Designing a minibinder for prefoldin subunit beta

The target, prefoldin subunit beta from an unclassified Methanosphaera: MDMPQNVQEQLNQFQQVQQQAQSIAMQKQTVTLQINEAKKALDELSKTDDDRDVYRTSGPLLIKTTKADSESELKDNIEMLEIRQKTIEKQEKRIASRLEELQESLQSAMNQMQQ

The starting binder, 94 residues long: SSAPPTIDLSGGGEKVVKLSKKRFEMLEVLVKSLLKDEPNASVKVTKKDGKDVLTVRIGNQPVIVIKIDDDDEGEDNSLVLAILIALIAVLNQQ

Modelled complex:
């Protein structure tokens, strides 16, 4: 059995999974920022009179809307983003567990390599 | 068993690590294997002040120098793994 080759394969897997961990951490940061921006917009909107003109962007367009419609849209968007955040957190936990398993497997393989 | 200790090699410079000769030989084999497909990486073993020294260069990153303080007492591969994980982190810093 070629023990250095087995350990090398597991090190390669560890590197690949760690790259996935970095990618998911970036996705988590992006979603967290989007949630914070939407919540800030909702908070600012709550301080605005009901009859004040409110505008939203739609691609290249600026569309007049109401405070009530804007609040509803922001709340729906926050709800959707929070669902996505929970999915990302589940993926993050799974990747962390996989890294932990690979570390234990590497330790075992390295111990066998000394024989 | 236990999680390996955390080692940070991203800043480069000299680290002193207590390893047995047997564990250092394992570290050398595994580091060479880790870096074999990295065209901008090199690993070199030398002697300095009577101690084995592992020198790792990865691209334009600061040079990593690991000075081995020989210690027959250790049977734990966790330190070897900690060094490998730290090197992987440097490799992934693109």
């Amino acid at each position: 059995m070629d023990m250095p080759q087995n350990v090398q394969e597991q090190l390669n897997q560890f590197q690949q999974v760690q790259q996935q961990a970095q990618s998911i951490a970036m996705q988590k940061q992006t979603v967290t920022l989007q949630i914070n921006e939407a919540k800030k917009a909702l908070d600012e909107l709550s301080k605005t009179d009901d009859d004040r003109d409110v505008y939203r962007t739609s691609g290249p367009l600026l569309i007049k809307t109401t405070k009530a419609d804007s609040e509803s849209e922001l709340k729906d968007n926050i709800e959707m983003l929070e669902i996505r955040q929970k999915t990302i957190e589940k993926q993050e936990k799974r990747i962390a567990s996989r890294l932990e398993e690979l570390q234990e497997s590497l330790q075992s393989a390295m111990n066998q390599m000394q024989q | 068993s236990s999680a390996p200790p955390t080692i940070d090699l991203s800043g480069g410079g000299e680290k002193v690590v207590k390893l047995s000769k047997k564990r250092f030989e394992m570290l050398e084999v595994l580091v060479k294997s880790l870096l074999k497909d990295e065209p901008n990486a090199s690993v070199k073993v030398t002697k300095k002040d009577g101690k084995d020294v592992l020198t790792v260069r990865i691209g334009n990153q600061p040079v990593i120098v690991i000075k081995i303080d020989d210690d027959d007492e250790g049977e734990d591969n966790s330190l070897v793994l900690a060094i490998l994980i730290a090197l992987i982190a440097v490799l992934n810093q693109q």

The site lies on helices near the two ends of the target chain, where the target's nonpolar V7, L11, F14, L106, M110 and M113 sit among many glutamines. The binder meets it with two helices and nearby loops. All structures and binding outcomes here come from computation rather than experiment. Each design is compared with its parent, the best design up to that point.

What happens with K to I at position 22, in the binder's first helix, and L to Q at position 84, in its second? The design is predicted to bind far more weakly and is dropped. In the parent, K22 rests against target Q114 and L84 against target L11, but the new complex cannot be modelled reliably. A polar amide plausibly suits L11 poorly, though either change could be responsible.

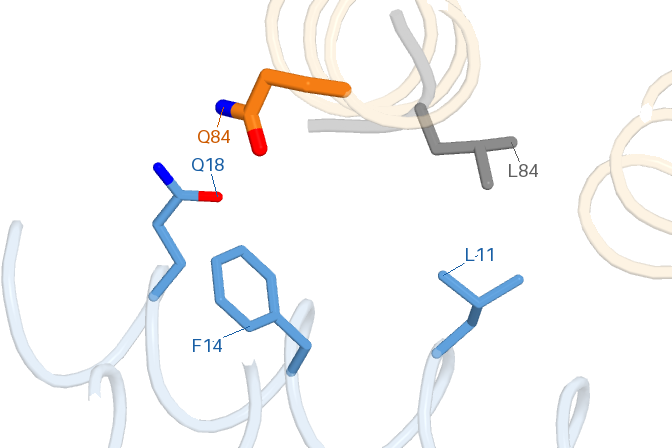
L to Q at position 84, laid onto the parent's pose near target L11, F14 and Q18, with the old side chain gray, the new one orange and target residues blue. Throughout, dashed lines are the polar contacts of just the one model drawn; the discussion ignores those that don't recur across predictions.

How about A to V at position 89, in the second helix? This is predicted to boost binding, and the design becomes the parent. Alanine has no consistent contact with the target, whereas valine just reaches target Q18 and Q22. Its extra methyl groups may fill a little space beside those glutamines.

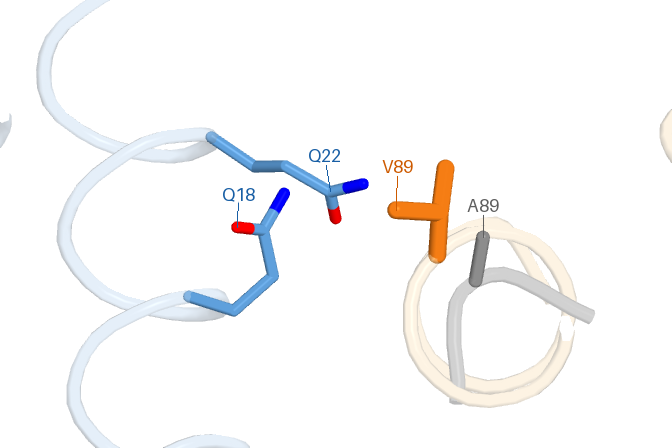
A to V at position 89, with target Q18 and Q22.

What if L to N at position 30, in the first helix, is paired with L to A at position 84? The pair is predicted to be strongly deleterious, so the parent stays. The leucines lie against target V7 and L11 respectively, and without them no dependable arrangement emerges. Making one polar and shortening the other probably removes too much nonpolar surface, but their shares cannot be separated.

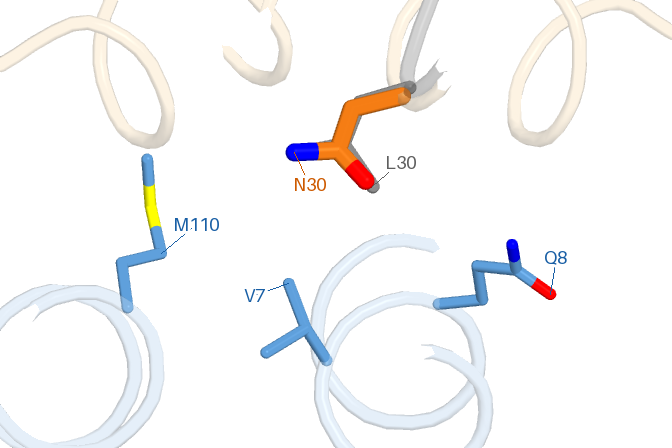
L to N at position 30, laid onto the parent's pose near target V7, Q8 and M110.

What does N to D at position 77, in the loop before the second helix, do? It is predicted to diminish binding and is not kept. N77 hydrogen bonds to the backbone of target M110 and, through its own backbone, to target N111. Aspartate touches both without those bonds. Binder S78 also loses its hydrogen bond to target Q107, while binder R23 gains one to target Q114. Unlike asparagine, aspartate has no side-chain hydrogen to donate, which might matter here.

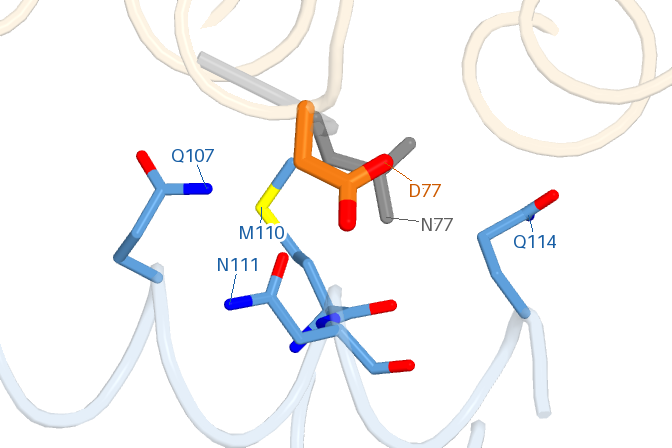
N to D at position 77, with target Q107, M110, N111 and Q114.

And N to E at position 77? This change is predicted to be neutral, and the parent stands. Glutamate gives up the same bonds, so their loss alone cannot explain the aspartate result. It forms a backbone hydrogen bond to target Q107, and binder L30 gains contact with target M110, which may compensate.

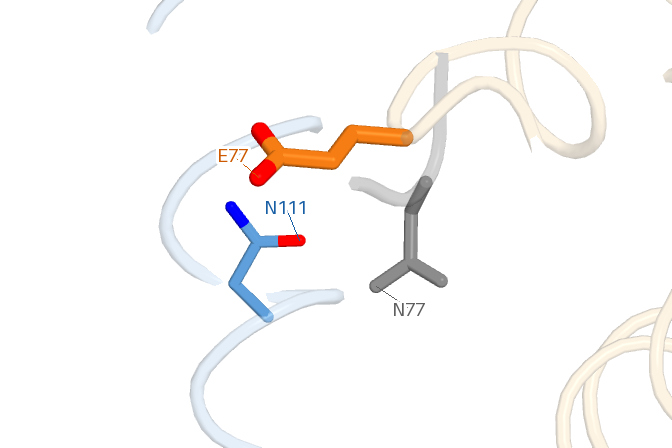
N to E at position 77 near target N111, with the old binder laid onto the new pose.

What comes of P to L at position 4, in the opening loop, with N to S at position 92, in the second helix? The design is predicted to bind more tightly, and both changes carry forward. Leucine lies against target Q103, as proline does. N92 hydrogen bonds to target Q19 and the backbone of Q15, whereas the smaller serine settles against target Q18 and Q19. A closer fit may outweigh the lost bonds, but neither change can be credited alone.

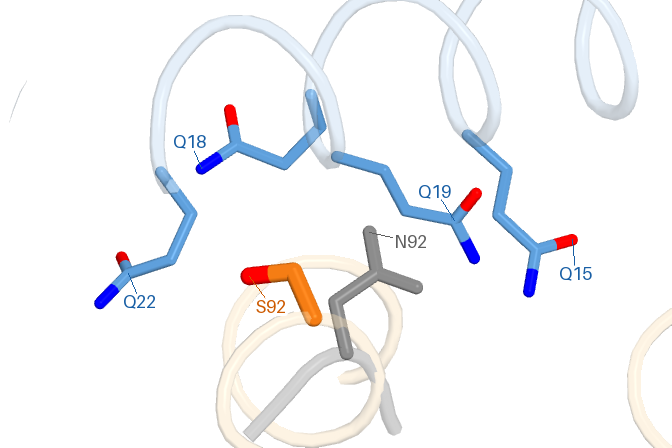
N to S at position 92, with target Q15, Q18, Q19 and Q22.

How does V to H at position 89 fare? Histidine is predicted to be deleterious, and valine stays. The ring replaces a light touch on target Q18 with a hydrogen bond, but binder S92 loses its contact with that glutamine. Valine may be large enough to reach Q18, as alanine is not, without crowding its neighbour.

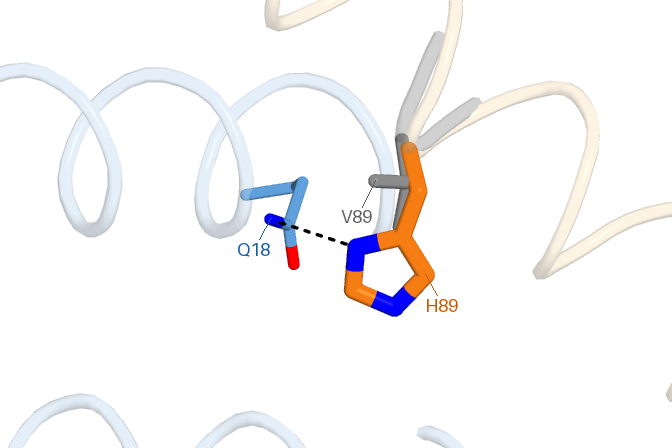
V to H at position 89, with target Q18.

Does L to N at position 4 matter? Predicted binding is about the same, and the parent is retained. Leucine rests on target Q103, while asparagine only grazes target Q103 and Q107. That nonpolar contact therefore seems to contribute little.

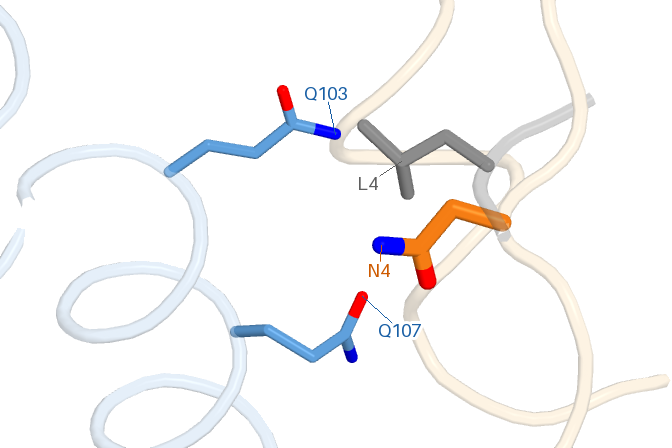
L to N at position 4, with target Q103 and Q107.

What about S to P at position 2, in the same loop? It too is predicted to be neutral and is not adopted. Serine brushes target Q107, and proline makes no lasting contact. There is apparently little to lose at this tip of the chain.

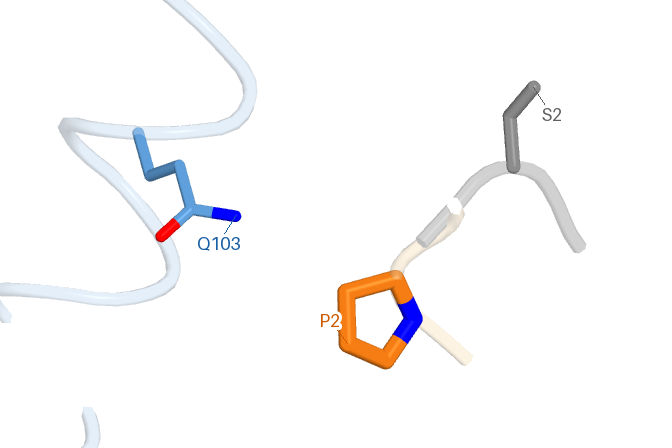
S to P at position 2 near target Q103, with the old binder laid onto the new pose.

What follows from S to Y at position 33, in the first helix? The design is predicted to bind more tightly and becomes the parent. Serine touches only target Q8, but tyrosine spreads across target M3, Q8, L11 and N12 and hydrogen bonds to N12. A broad ring with a polar tip seems well matched to this mixed surface. Nearby, binder M26 gains target M1, and binder L30 trades target V7 for M110.

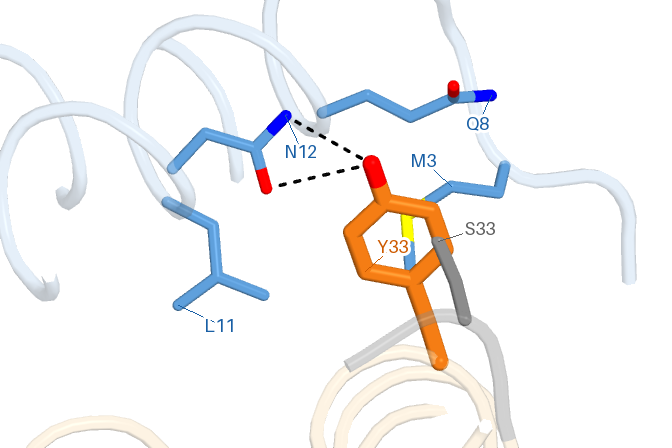
S to Y at position 33, with target M3, Q8, L11 and N12.

What is the effect of L to P at position 81, early in the second helix? It is predicted to diminish binding, so leucine remains. Leucine covers target L106, Q107 and M110, and proline no longer reaches L106. Binder N77 and S78 also lose their hydrogen bonds to target M110 and Q107. Proline is short and lacks a backbone amide hydrogen, so it may both leave a gap and disturb the helix.

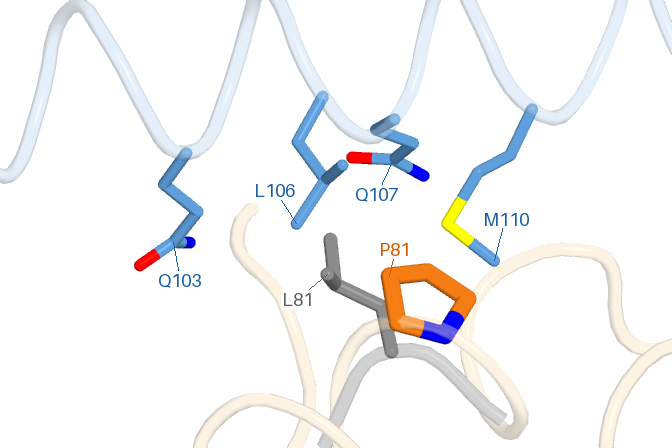
L to P at position 81, with target Q103, L106, Q107 and M110.

What if Y to E at position 33 comes with S to Q at position 92? The design is predicted to bind much more weakly and is set aside. Glutamate keeps target M3 and Q8, hydrogen bonding to Q8, but lets go of L11 and N12. Glutamine trades serine's hydrogen bond to target Q18 for one to the backbone of Q15 and loses contact with Q22. The missing ring is a likely cause, though both changes may contribute.

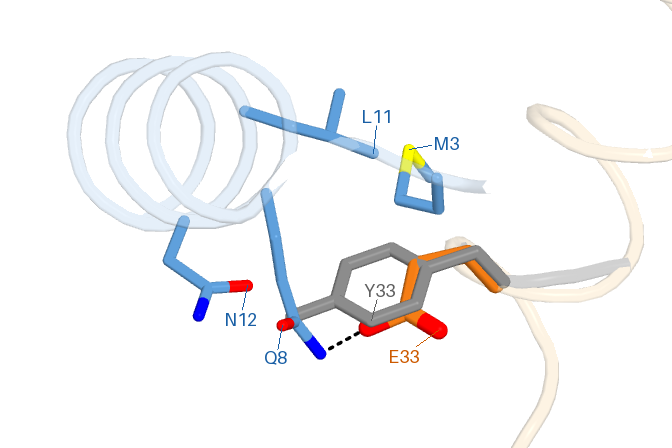
Y to E at position 33, with target M3, Q8, L11 and N12.

How do L to I at position 30 and Y to L at position 33 work together? They are predicted to diminish binding sharply, and neither is kept. Isoleucine leaves target M3 and meets V7, L11, M110 and M113. Leucine at 33 only skims target P4, V7 and L11, with no bond to N12. Binder M26 and V29 lose contacts too, suggesting that the first helix sits differently and that nonpolar character alone is not enough.

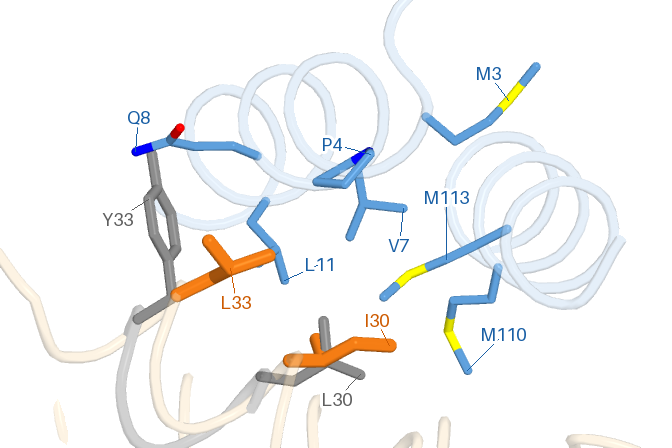
L to I at position 30 and Y to L at position 33, with target M3, P4, V7, Q8, L11, M110 and M113.

What does R to E at position 23, in the first helix, bring? The charge reversal is predicted to be neutral, and the parent is unchanged. Arginine's faint contact with target Q114 disappears, as does the hydrogen bond from binder K22 to that residue's backbone. This edge of the interface appears forgiving.

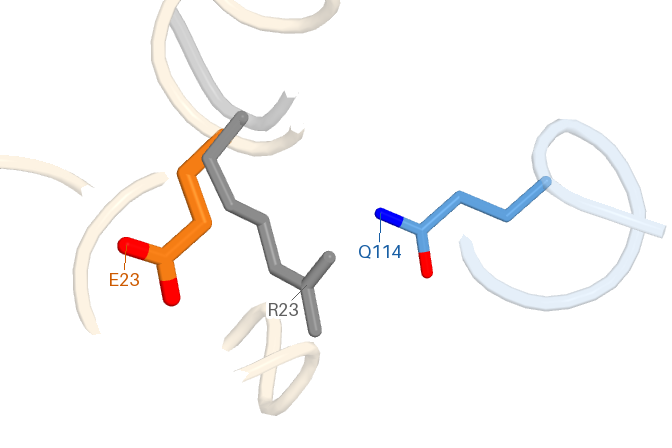
R to E at position 23, with target Q114.

Suppose Y to E at position 33 is combined with S to A at position 78, in the second helix: what then? The combination is predicted to be severely deleterious and is discarded. Of tyrosine's partners, glutamate keeps only target Q8, through a hydrogen bond, and alanine cannot make serine's bond to target Q107. Both designs with E33 fare poorly, which points to that change, although it never appears alone.

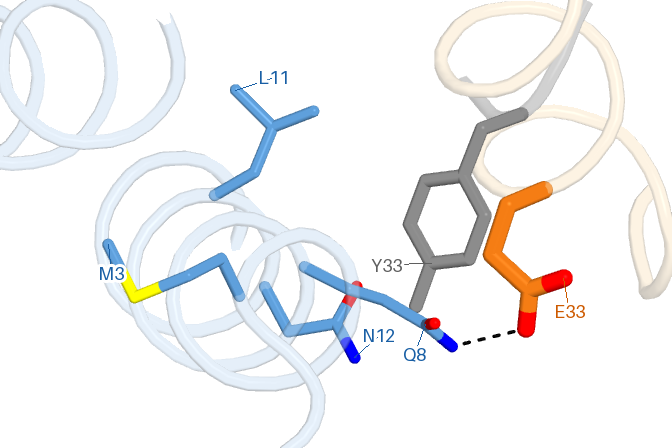
Y to E at position 33, with target M3, Q8, L11 and N12.

What about L to S at both positions 34 and 91, one in each helix? Binding is predicted to change little, so the parent stays. Each leucine only grazes target Q15. S34 makes a backbone hydrogen bond to it, while S91 has no regular partner. These leucines seem too peripheral for their bulk to matter much.

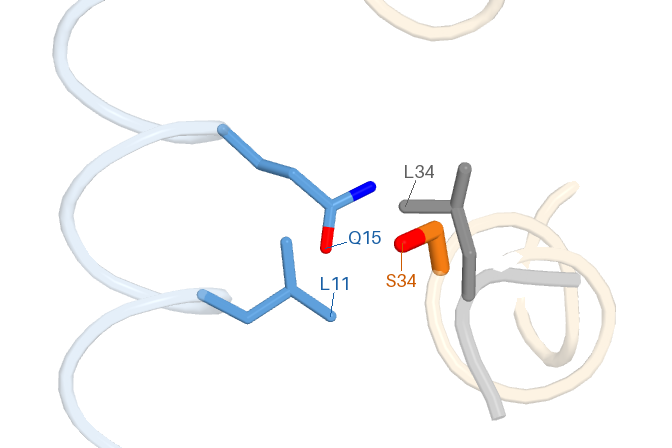
L to S at position 34, with target L11 and Q15.

What happens with L to E at position 84? This is predicted to diminish binding greatly and is rejected. Leucine sits against target L11, and with glutamate the complex cannot be placed with confidence. Burying a charge against a nonpolar side chain is probably costly. This change stands alone, so it supports the idea that losing L84 also hurts the designs with glutamine or alanine there.

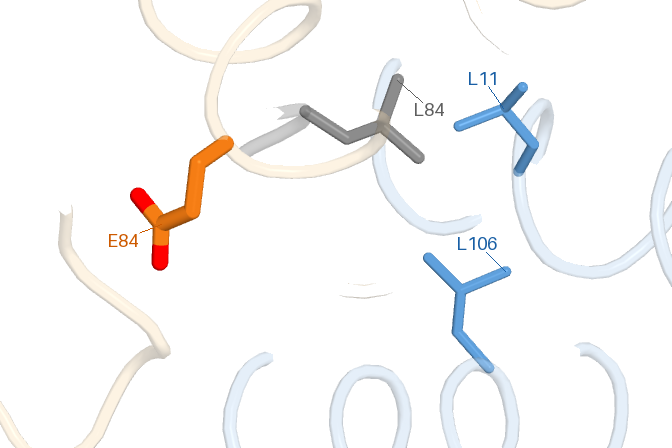
L to E at position 84, laid onto the parent's pose near target L11 and L106.

And L to I at position 30 with Y to K at position 33? The design is predicted to bind more weakly and is not kept. Isoleucine holds target M3 but loses M110. Lysine lies along target M3 and Q8 but misses L11 and N12, and binder L84 shifts from target L11 to M110. A flexible chain may replace only part of the ring's surface, though the isoleucine could share the blame.

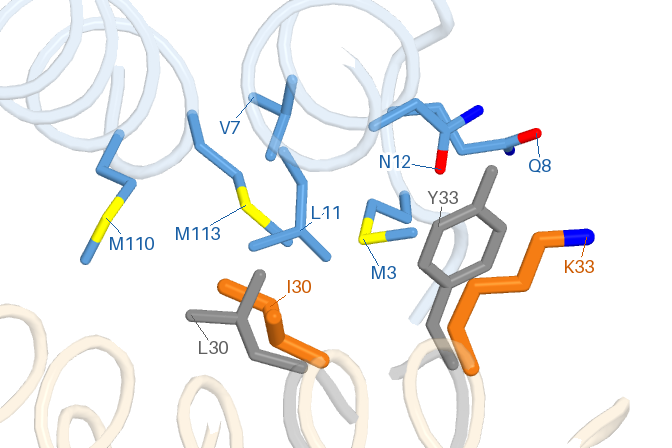
Y to K at position 33 and L to I at position 30, with target M3, V7, Q8, L11, N12, M110 and M113.

The best design overall carries P to L at position 4, S to Y at position 33, A to V at position 89 and N to S at position 92. It is predicted to bind far more tightly than the starting binder, with a confidently modelled interface.

Its sequence: SSALPTIDLSGGGEKVVKLSKKRFEMLEVLVKYLLKDEPNASVKVTKKDGKDVLTVRIGNQPVIVIKIDDDDEGEDNSLVLAILIALIVVLSQQ

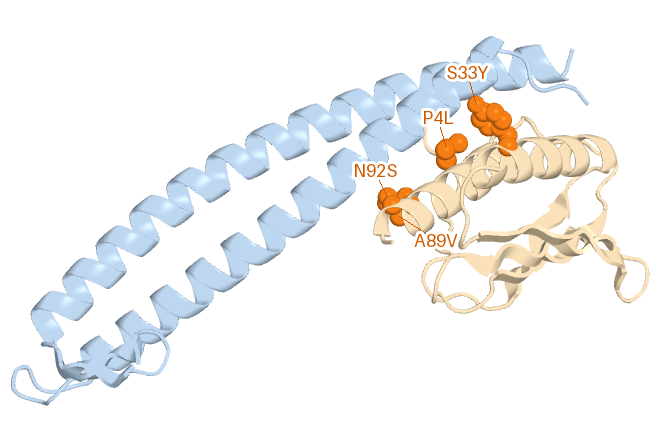
The final complex, with the target pale blue, the binder pale orange and the side chains that differ from the start as orange spheres.

For this target, the predictions favor a nonpolar core, with binder L84 against target L11 and binder L81 against target L106 and M110. Binder M26, L30, V80, I85 and I88 extend that core over target M110, M113 and F14, though none is tested alone. At binder position 33 they favor tyrosine, which spans target M3, Q8 and L11 and hydrogen bonds to N12. Beside target Q18 they favor compact side chains: valine at binder position 89 and, less certainly, serine at 92. Binder positions 2, 4, 23, 34 and 91 tolerate the changes tried.

The predictions argue against a charge at binder position 84, and probably any polar or very small residue there, as well as proline at 81, histidine at 89, aspartate at 77 and, on the evidence of paired changes, giving up the ring at 33. A new hydrogen bond alone is no promise of tighter predicted binding; a close fit to the target's surface appears to count for more.